Designing a minibinder against a DUF4254 protein

The target is a DUF4254 domain-containing protein from Streptomycetaceae, and the sequence used here may be just one domain of it.

Target sequence: MPDPITGEGFDAPSPEVAYMGAPPLLREAAELVELSERLQVEASTAAIKGEPYEPDEHQERLYLLRRAALADRLSIEYPDVEEFVTDAAQMAHRLAEFDRQHDTHVGPIGPTAIEWDPSHRPYVRQEYDHWGW

The site is mostly helical. One target helix runs through Leu26, Ala30, Val33, Ser36, Gln40 and Ala47, followed by a loop carrying Tyr53. Beside it lie the target's Glu60, Tyr63, Arg67 and Leu74, and an acidic stretch from Glu77 to Asp87.

The starting design is a 94-residue minibinder that lays its second helix along this site, with support from the first and third.

Starting sequence: GAKDLYKRLRELLDEFLDDEEKHGHDEDFRRKIREFLKALREFFRAFDEFWDKFRRLSSSSSDDDDDDLVDLVLDFDPSLFSFFEDILKRFLDN

A model of the two together, with the target as the first chain:
């Protein structure tokens, strides 16, 4: 019935709309590498010092959102690469779980809504679209 | 260390971004970028696994988990070296 690739049958923006303002794929990837570096350095520093550490919720979510969006965009650009398709599904689920646990979704339809069955890839598109504006 | 690897990876990405303006329609270039992005995906998968383990261990009150947390963070940098060395050897022109 619904098509997670095109977004047809979901109440979420199409990939074309959701990613219209996104940077080129290579720049998106580069900025995600930088985000991962910041998270790693903060976590590693605290662990080595023996200090309690709680990641900034906004930064952790931003990584998960951009990681899921990158995975989704890669699967659309290179649909014959199975690992990109697998990543797109897996990272969409990770974002939805994070947003369920922390009540951090921004778009109009929450992460637990039955409307996302069988795929949260359109959920990622909703959240990316609303994060940008 | 790992700081140097992130810097070298960023430099490689900047080179590809510059080249994309000149060669973006070239099938050889598109294939090279496709393989680079597949390799970079392995980095993100390794980071995702690291982060998941870190979050589980950091939420525990067990003394054994504190030791495992230090081991996790100290082991992550060397585990990245093989990914980055492979990427740099495959895609850096020298």
């Amino acid at each position: 019935m619904p098509d997670p690739i095109t977004g047809e049958g979901f109440d979420a923006p199409s990939p074309e709309v959701a990613y219209m303002g996104a940077p080129p794929l290579l720049r998106e990837a580069a900025e995600l590498v930088e985000l991962s570096e910041r998270l790693q350095v903060e976590a590693s520093t605290a662990a080595i010092k023996g200090e309690p550490y709680e990641p900034d919720e906004h930064q952790e979510r931003l990584y998960l959102l951009r990681r899921a969006a990158l995975a989704d965009r890669l699967s659309i650009e290179y649909p014959d690469v199975e690992e990109f398709v697998t990543d797109a599904a897996q990272m969409a689920h990770r974002l939805a779980e994070f947003d369920r646990q922390h009540d951090t979704h921004v778009g109009p339809i929450g992460p637990t809504a039955i409307e996302w069955d069988p795929s949260h890839r359109p959920y990622v598109r909703q959240e990316y679209d609303h994060w940008g504006w | 260390g790992a700081k140097d690897l992130y810097k070298r990876l960023r430099e490689l990405l900047d080179e590809f971004l510059d080249d994309e303006e000149k060669h973006g329609h070239d099938e050889d270039f598109r294939r090279k970028i496709r393989e680079f992005l597949k390799a970079l995906r392995e980095f993100f998968r390794a980071f995702d696994e690291f982060w998941d383990k870190f979050r589980r261990l950091s939420s525990s009150s067990s003394d054994d988990d504190d030791d495992d947390l230090v081991d996790l963070v100290l082991d992550f940098d060397p585990s990245l070296f093989s990914f980055f060395e492979d990427i740099l050897k495959r895609f850096l022109d020298n």

All structures and binding effects described here are computed, not measured. Each candidate adds mutations to the parent, the best binder so far, and is compared with it.

The first candidate, p.Asp52Gly + p.Phe54Met, leaves predicted binding unchanged. Binder Asp52 only grazes the target's Arg94, so glycine has little contact to lose. Methionine rests against the target's Ala43 and Tyr53 just as phenylalanine does, suggesting that a flexible hydrophobic chain can stand in for the ring. The starting design remains the parent.

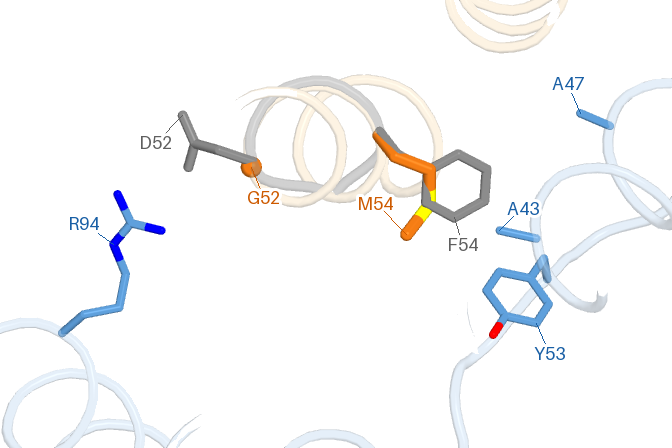
Binder p.Phe54Met and p.Asp52Gly near target Ala43, Ala47, Tyr53 and Arg94, with old side chains in gray, new ones in orange and target residues in blue. Each close-up shows one of several predicted models, with close polar atoms joined by dashes; the description keeps to bonds found in a majority of the models.

With p.Leu17Ile + p.Trp51Tyr, the modelled interaction gets stronger. Isoleucine keeps leucine's contacts with the target's Leu26 and Arg27. Tyrosine gives up tryptophan's packing against target Ala43 and Pro55, but keeps Leu39 and Glu60 and now hydrogen bonds to Tyr53 as well as Glu60. A smaller ring with a polar tip may suit this partly polar spot, although neither mutation is tested alone. Both are carried forward in the new parent.

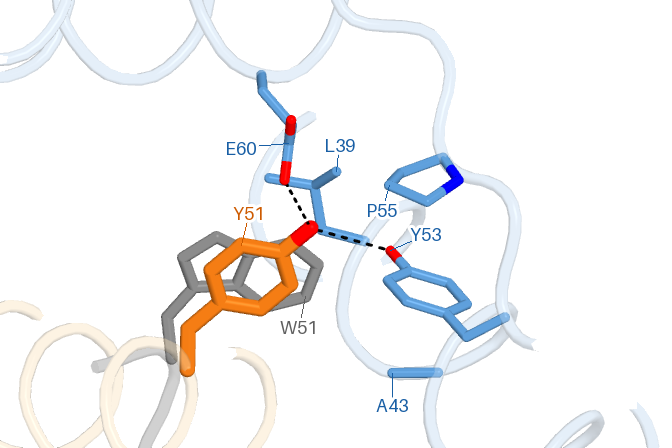
Binder p.Trp51Tyr among target Leu39, Ala43, Tyr53, Pro55 and Glu60.

The pair p.Leu37Met + p.Phe44Tyr ranks level with the parent. Methionine trades the target's Tyr78 for Leu25, Leu26 and Ala29, while still touching Leu74. Tyrosine preserves the ring's packing against target Leu32, Val33, Arg67 and Leu70 and adds a hydrogen bond to the backbone of Ala29. That bond may only repay the cost of taking a hydroxyl out of water. Neither mutation is kept.

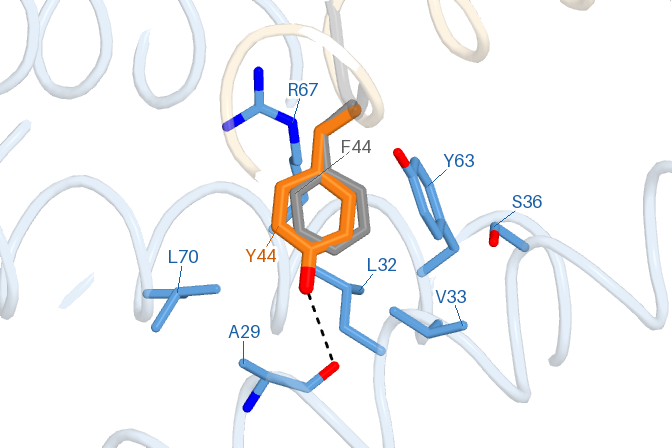
Binder p.Phe44Tyr with target Ala29, Leu32, Val33, Ser36, Tyr63, Arg67 and Leu70.

Predicted binding is reduced by p.Phe47Asn + p.Val73Ser. Binder Phe47 spans the target's Ser36, Leu39, Gln40 and Tyr63. Asparagine hydrogen bonds to Ser36 and Gln40 but no longer packs against Leu39 or Tyr63, and serine loses valine's contact with target Ser44. The new polar bonds probably cannot make up for the hydrophobic packing lost at these positions, and the parent stays.

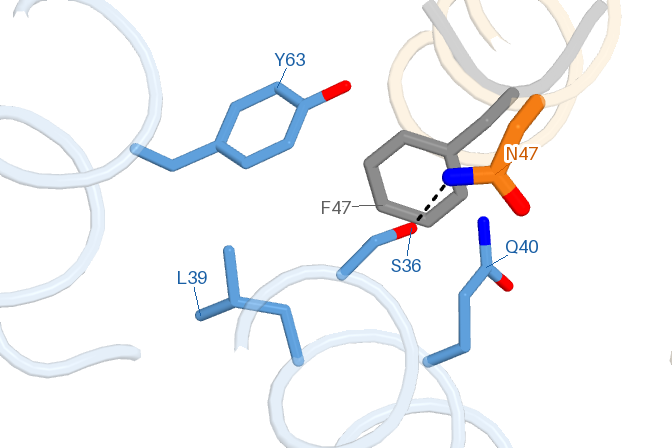
Binder p.Phe47Asn beside target Ser36, Leu39, Gln40 and Tyr63.

Next comes p.Tyr6Trp + p.Arg41Gln, which is predicted to bind about as well as the parent. Tryptophan retains the target's Val33 and Glu37, extends to Ser36 and hydrogen bonds to Gln40. Glutamine replaces arginine's salt bridge to target Asp87 with a hydrogen bond and lets go of Glu83. A gain could be cancelling a loss, or both changes could be minor. The pair is dropped.

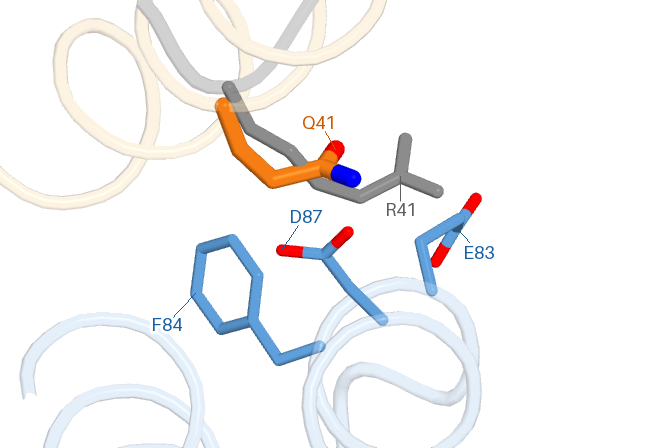
Binder p.Arg41Gln facing target Glu83, Phe84 and Asp87.

The candidate p.Arg41Leu + p.Phe44Leu performs like the parent in silico. Leu41 still lies against the target's Glu83, Phe84 and Asp87, without the salt bridge or hydrogen bond that arginine makes. Leu44 holds on to target Leu32 and Arg67 but falls short of Val33 and Leu70. Apparently neither the charge at binder position 41 nor the ring at 44 is essential, but there is no gain to carry forward.

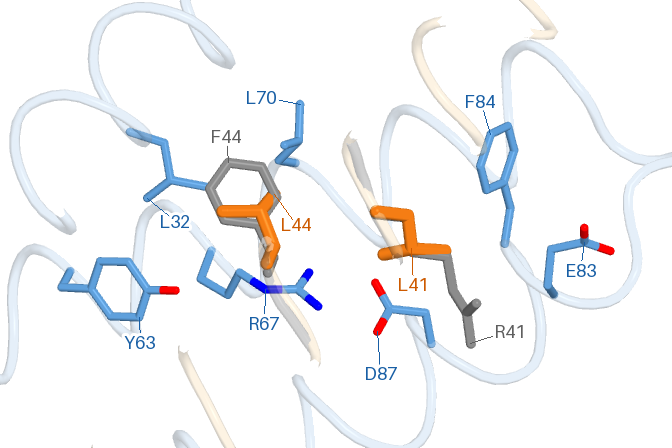
Binder p.Phe44Leu and p.Arg41Leu with target Leu32, Tyr63, Arg67, Leu70, Glu83, Phe84 and Asp87.

For p.Leu13Ile + p.Arg41Thr, predicted binding is again unchanged. Isoleucine stays on the target's Ala30 and also reaches Leu26, while the short threonine touches only Asp87. With glutamine, leucine and threonine all tolerated in their respective pairs, binder Arg41 seems to contribute less than its contacts imply, perhaps because water competes for the charged groups. The parent is retained.

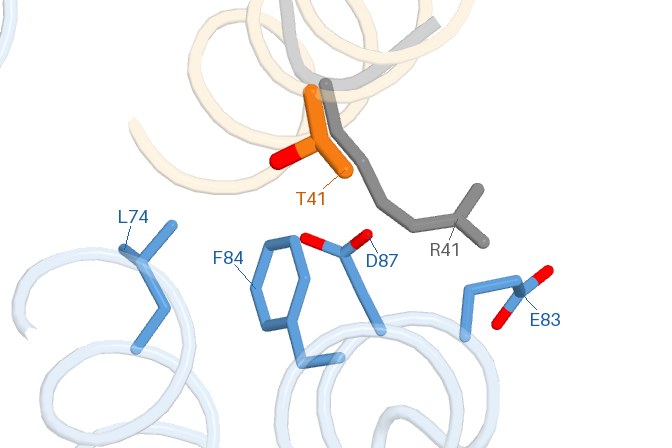
Binder p.Arg41Thr near target Leu74, Glu83, Phe84 and Asp87.

Introducing p.Arg34Lys + p.Val70Leu makes no real difference to the modelled interaction. Lysine, also long and positively charged, reproduces arginine's packing against the target's Tyr78 and its salt bridge to Asp80. Binder Val70 only brushes target Ala47, and leucine there reaches Ile48 to no evident benefit. Neither is adopted.

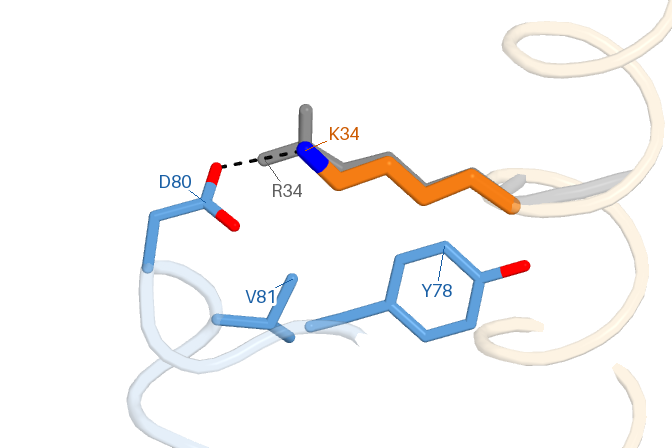
Binder p.Arg34Lys alongside target Tyr78, Asp80 and Val81.

The combination p.Leu37Arg + p.Tyr51Arg is predicted to bind far worse. Arg37 forms a salt bridge to the target's Glu77, but it brings a charge among Leu25, Leu74 and Tyr78, where leucine and methionine are both comfortable. Arg51 pairs with target Glu60 while abandoning Leu39 and Tyr53. Elsewhere, binder Arg55 ends up near the like-charged target Arg94, and binder Lys38 and Arg41 lose their salt bridges. Putting charge in place of hydrophobic packing is the likely problem, though the blame cannot be divided. The candidate is discarded.

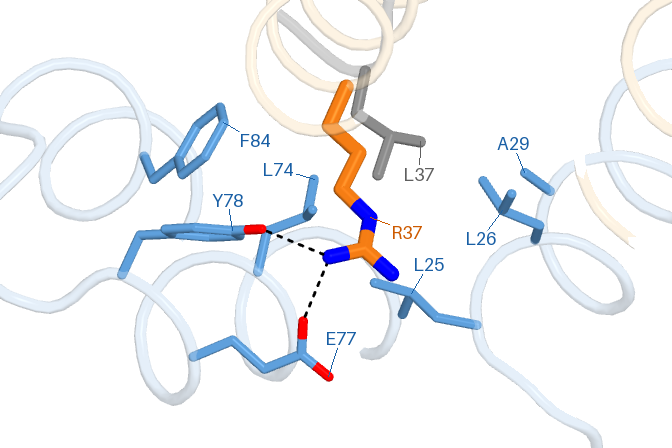
Binder p.Leu37Arg among target Leu25, Leu26, Ala29, Leu74, Glu77, Tyr78 and Phe84.

On the first helix, p.Tyr6Met + p.Arg10Val ranks lower than the parent. Methionine touches the same target residues as tyrosine, Val33 and Glu37. Valine loses arginine's salt bridge to target Glu37 and hardly reaches Glu34, so it removes an interaction without supplying another. The missing ring at binder position 6 may matter too. The parent stands.

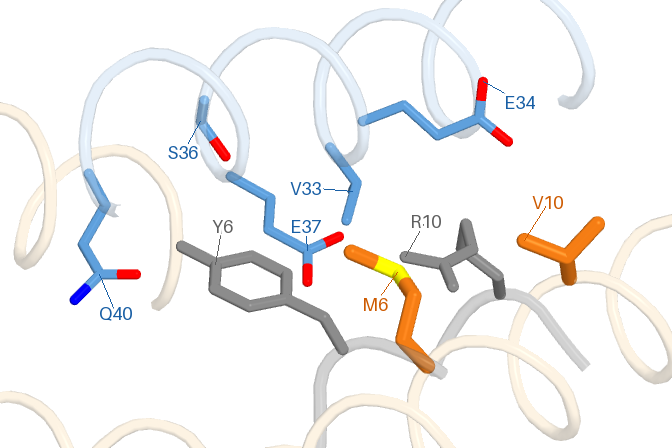
Binder p.Tyr6Met and p.Arg10Val opposite target Val33, Glu34, Ser36, Glu37 and Gln40.

Predicted binding is improved by p.Arg10Leu + p.Phe43Tyr. Leucine also gives up the salt bridge to the target's Glu37, but unlike valine it packs against Ala30, Val33 and Glu34. Tyrosine turns phenylalanine's glancing contact with target Ser36 into packing and a hydrogen bond. Better coverage of a hydrophobic patch and a well-placed hydroxyl are both plausible contributors. This candidate becomes the parent, adding to Ile17 and Tyr51.

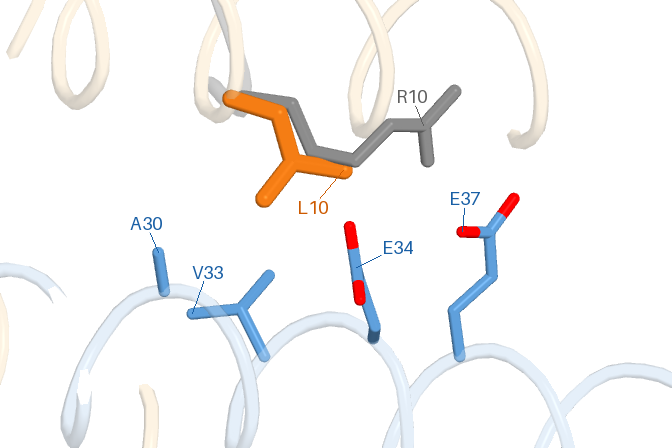
Binder p.Arg10Leu against target Ala30, Val33, Glu34 and Glu37.

Against this parent, p.Phe36Leu + p.Ser60Ala ranks about the same. Leucine takes over phenylalanine's contact with the target's Leu26, so an aromatic ring seems unnecessary here. Binder position 60 sits in a loop and has no lasting contact with the target as either serine or alanine. Both mutations are left behind.

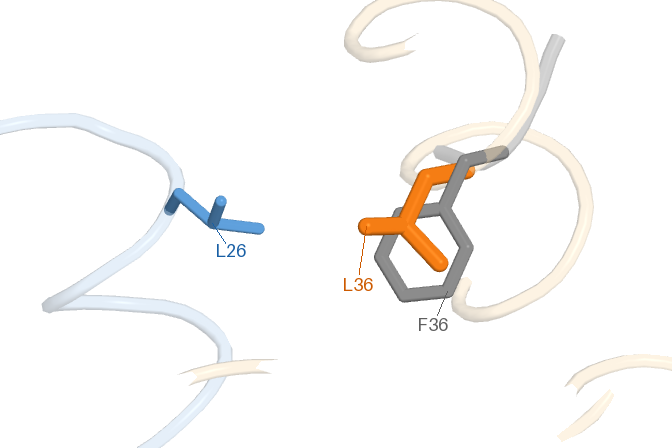
Binder p.Phe36Leu next to target Leu26.

The modelled interaction holds steady with p.Arg45Gln + p.Leu69Lys. Glutamine loses arginine's salt bridge to the target's Asp87 and its hydrogen bond to Gln90, leaving only a faint touch on Arg67. Lysine, like leucine, just skims target Ala47. As with binder position 41, an individual bridge to target Asp87 appears dispensable. The parent does not change.

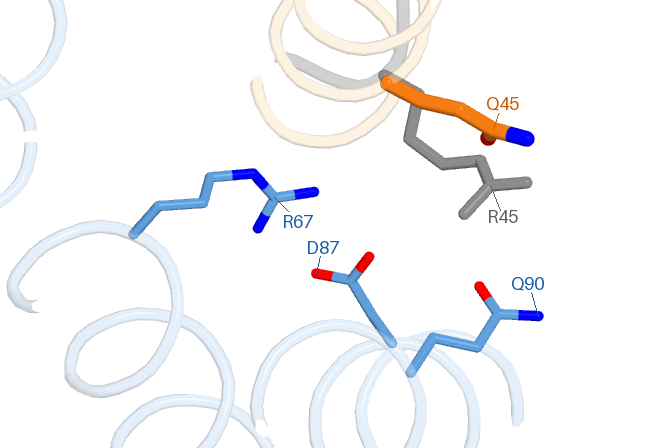
Binder p.Arg45Gln near target Arg67, Asp87 and Gln90.

The candidate p.Ser58Asn + p.Leu69Lys is predicted to bind neither better nor worse. Where serine has no stable contact, asparagine packs against the target's Tyr53 and hydrogen bonds to its backbone. Lys69 again makes only marginal contact with target Ala47. The added bond lies at the edge of the site, where exposure to water may limit its value, and the pair is not kept.

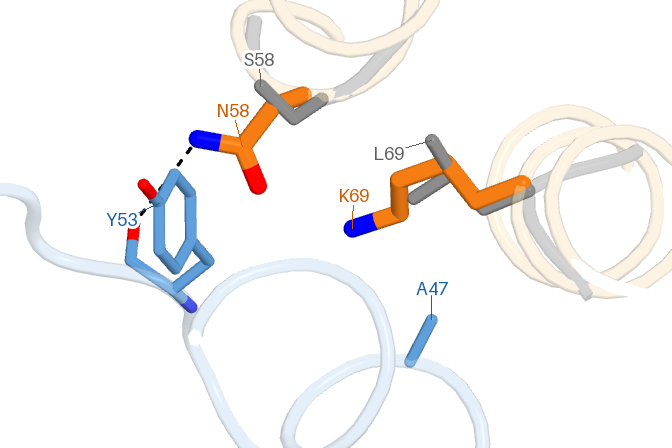
Binder p.Ser58Asn and p.Leu69Lys with target Ala47 and Tyr53.

With p.Tyr6Trp + p.Phe76Lys, the design underperforms in silico. This time tryptophan touches the target's Glu37 and Gln40 but loses Val33, and lacks its earlier hydrogen bond. Lysine fails to replace phenylalanine's packing against target Gln40. The earlier tolerance of Trp6 casts suspicion on Lys76, but that was in a different parent with a different partner mutation, so either could be responsible. Both are rejected.

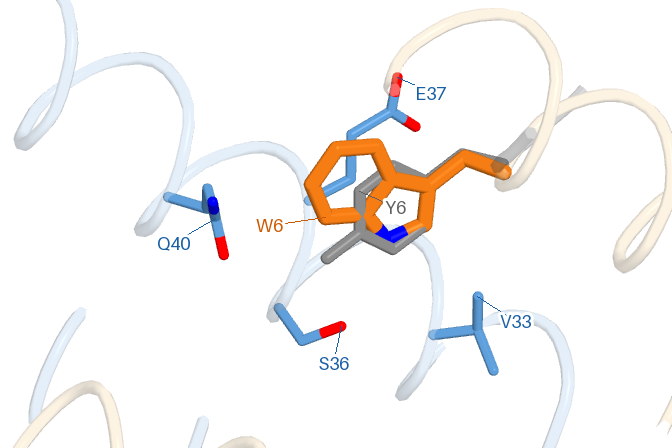
Binder p.Tyr6Trp beside target Val33, Ser36, Glu37 and Gln40.

The modelled interaction gets weaker with p.Leu13Gly + p.Leu40Tyr. Glycine removes leucine's contact with the target's Ala30 and tends to destabilize helices. Tyrosine covers target Leu26, Ala29, Ala30 and Val33, far more than Leu40 does. However, binder Tyr6 shifts away from target Val33 and Glu37, and binder Leu10 also loses Val33. The bulky ring, the glycine or both may be unsettling the first helix, and the parent remains.

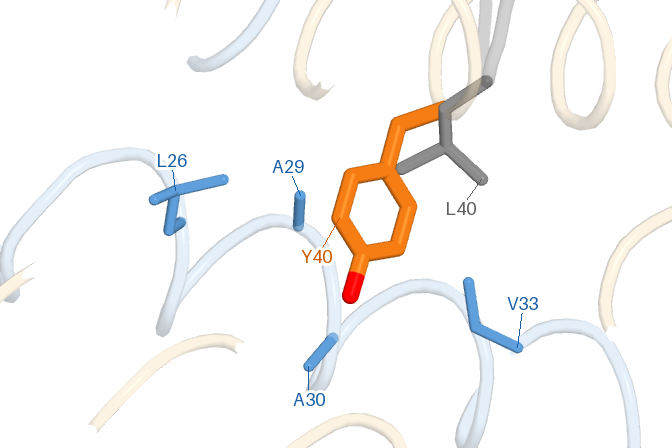
Binder p.Leu40Tyr over target Leu26, Ala29, Ala30 and Val33.

For p.Leu10His + p.Arg34Asn, predicted binding is reduced. The more polar histidine keeps the target's Val33 and Glu34 but misses Ala30. Asparagine still touches target Tyr78, yet loses the salt bridge to Asp80 that arginine and lysine both make, and binder Leu37 slips off target Leu26 and Tyr78. Either mutation could explain the decline, and neither is carried forward.

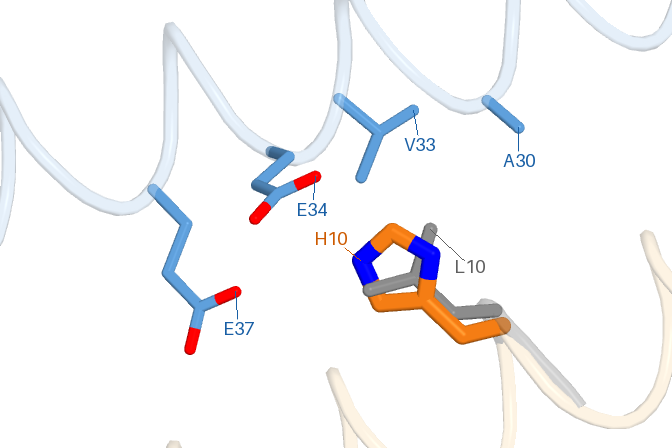
Binder p.Leu10His facing target Ala30, Val33, Glu34 and Glu37.

The pair p.Asp48Glu + p.Asp66His ranks alongside the parent. Glutamate preserves aspartate's hydrogen bond to the target's Tyr63, its salt bridge to Arg67 and its contact with Met91, so either acid seems to fit. His66 comes only fleetingly near target Ala47 and Gly50, where aspartate has no persistent contact. The parent is kept.

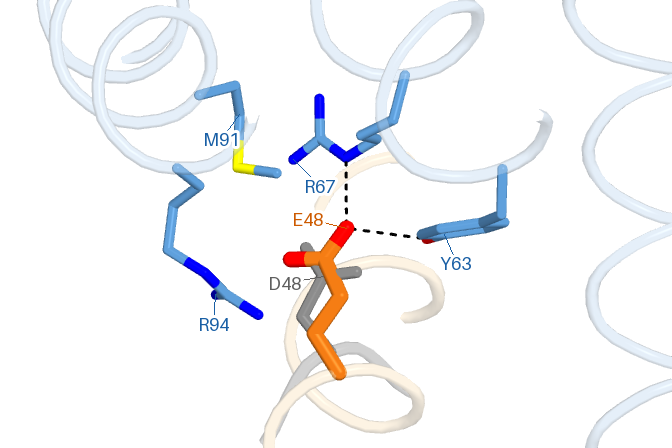
Binder p.Asp48Glu with target Tyr63, Arg67, Met91 and Arg94.

The best design overall carries p.Arg10Leu + p.Leu17Ile + p.Phe43Tyr + p.Trp51Tyr. It is predicted to bind better than the starting design, and its interface is modelled with confidence.

Final sequence: GAKDLYKRLLELLDEFIDDEEKHGHDEDFRRKIREFLKALREYFRAFDEFYDKFRRLSSSSSDDDDDDLVDLVLDFDPSLFSFFEDILKRFLDN

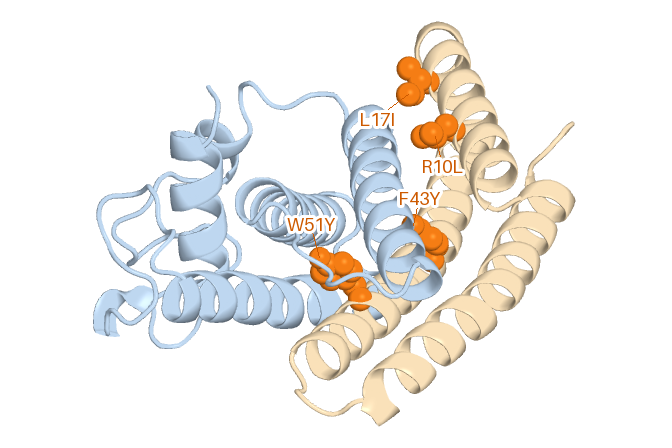
The whole final complex, with the target in pale blue, the binder in pale orange and side chains that differ from the start as orange spheres.

The predictions favor a binder that covers the target's hydrophobic patches with uncharged side chains. Binder Leu10, Leu13 and Ile17, together with Tyr6, line the target helix from Leu26 to Glu37. Binder position 37 suits leucine or methionine near target Leu74, position 44 accepts leucine or an aromatic ring near Leu32, and Phe47 spans target Leu39 and Tyr63. Binder Phe54, Val73 and Phe76 continue the packing from target Gln40 to Tyr53. Tyrosines are favored at binder positions 43 and 51, where they both pack and hydrogen bond, the first to target Ser36 and the second to Tyr53 and Glu60. Since mutations come in pairs, all these individual preferences are inferences.

Among the charges, the models support keeping arginine or lysine at binder position 34 for target Asp80. Either acid serves at binder position 48 for target Arg67, while positions 41 and 45 are forgiving. The main thing to avoid is arginine at binder positions 37 and 51 together. Lower-ranked candidates also warn against small polar residues at 47 and 73, lysine at 76, valine or histidine at 10, and glycine at 13 combined with tyrosine at 40. In these predictions, a new hydrogen bond or salt bridge is a poor trade when it costs hydrophobic packing.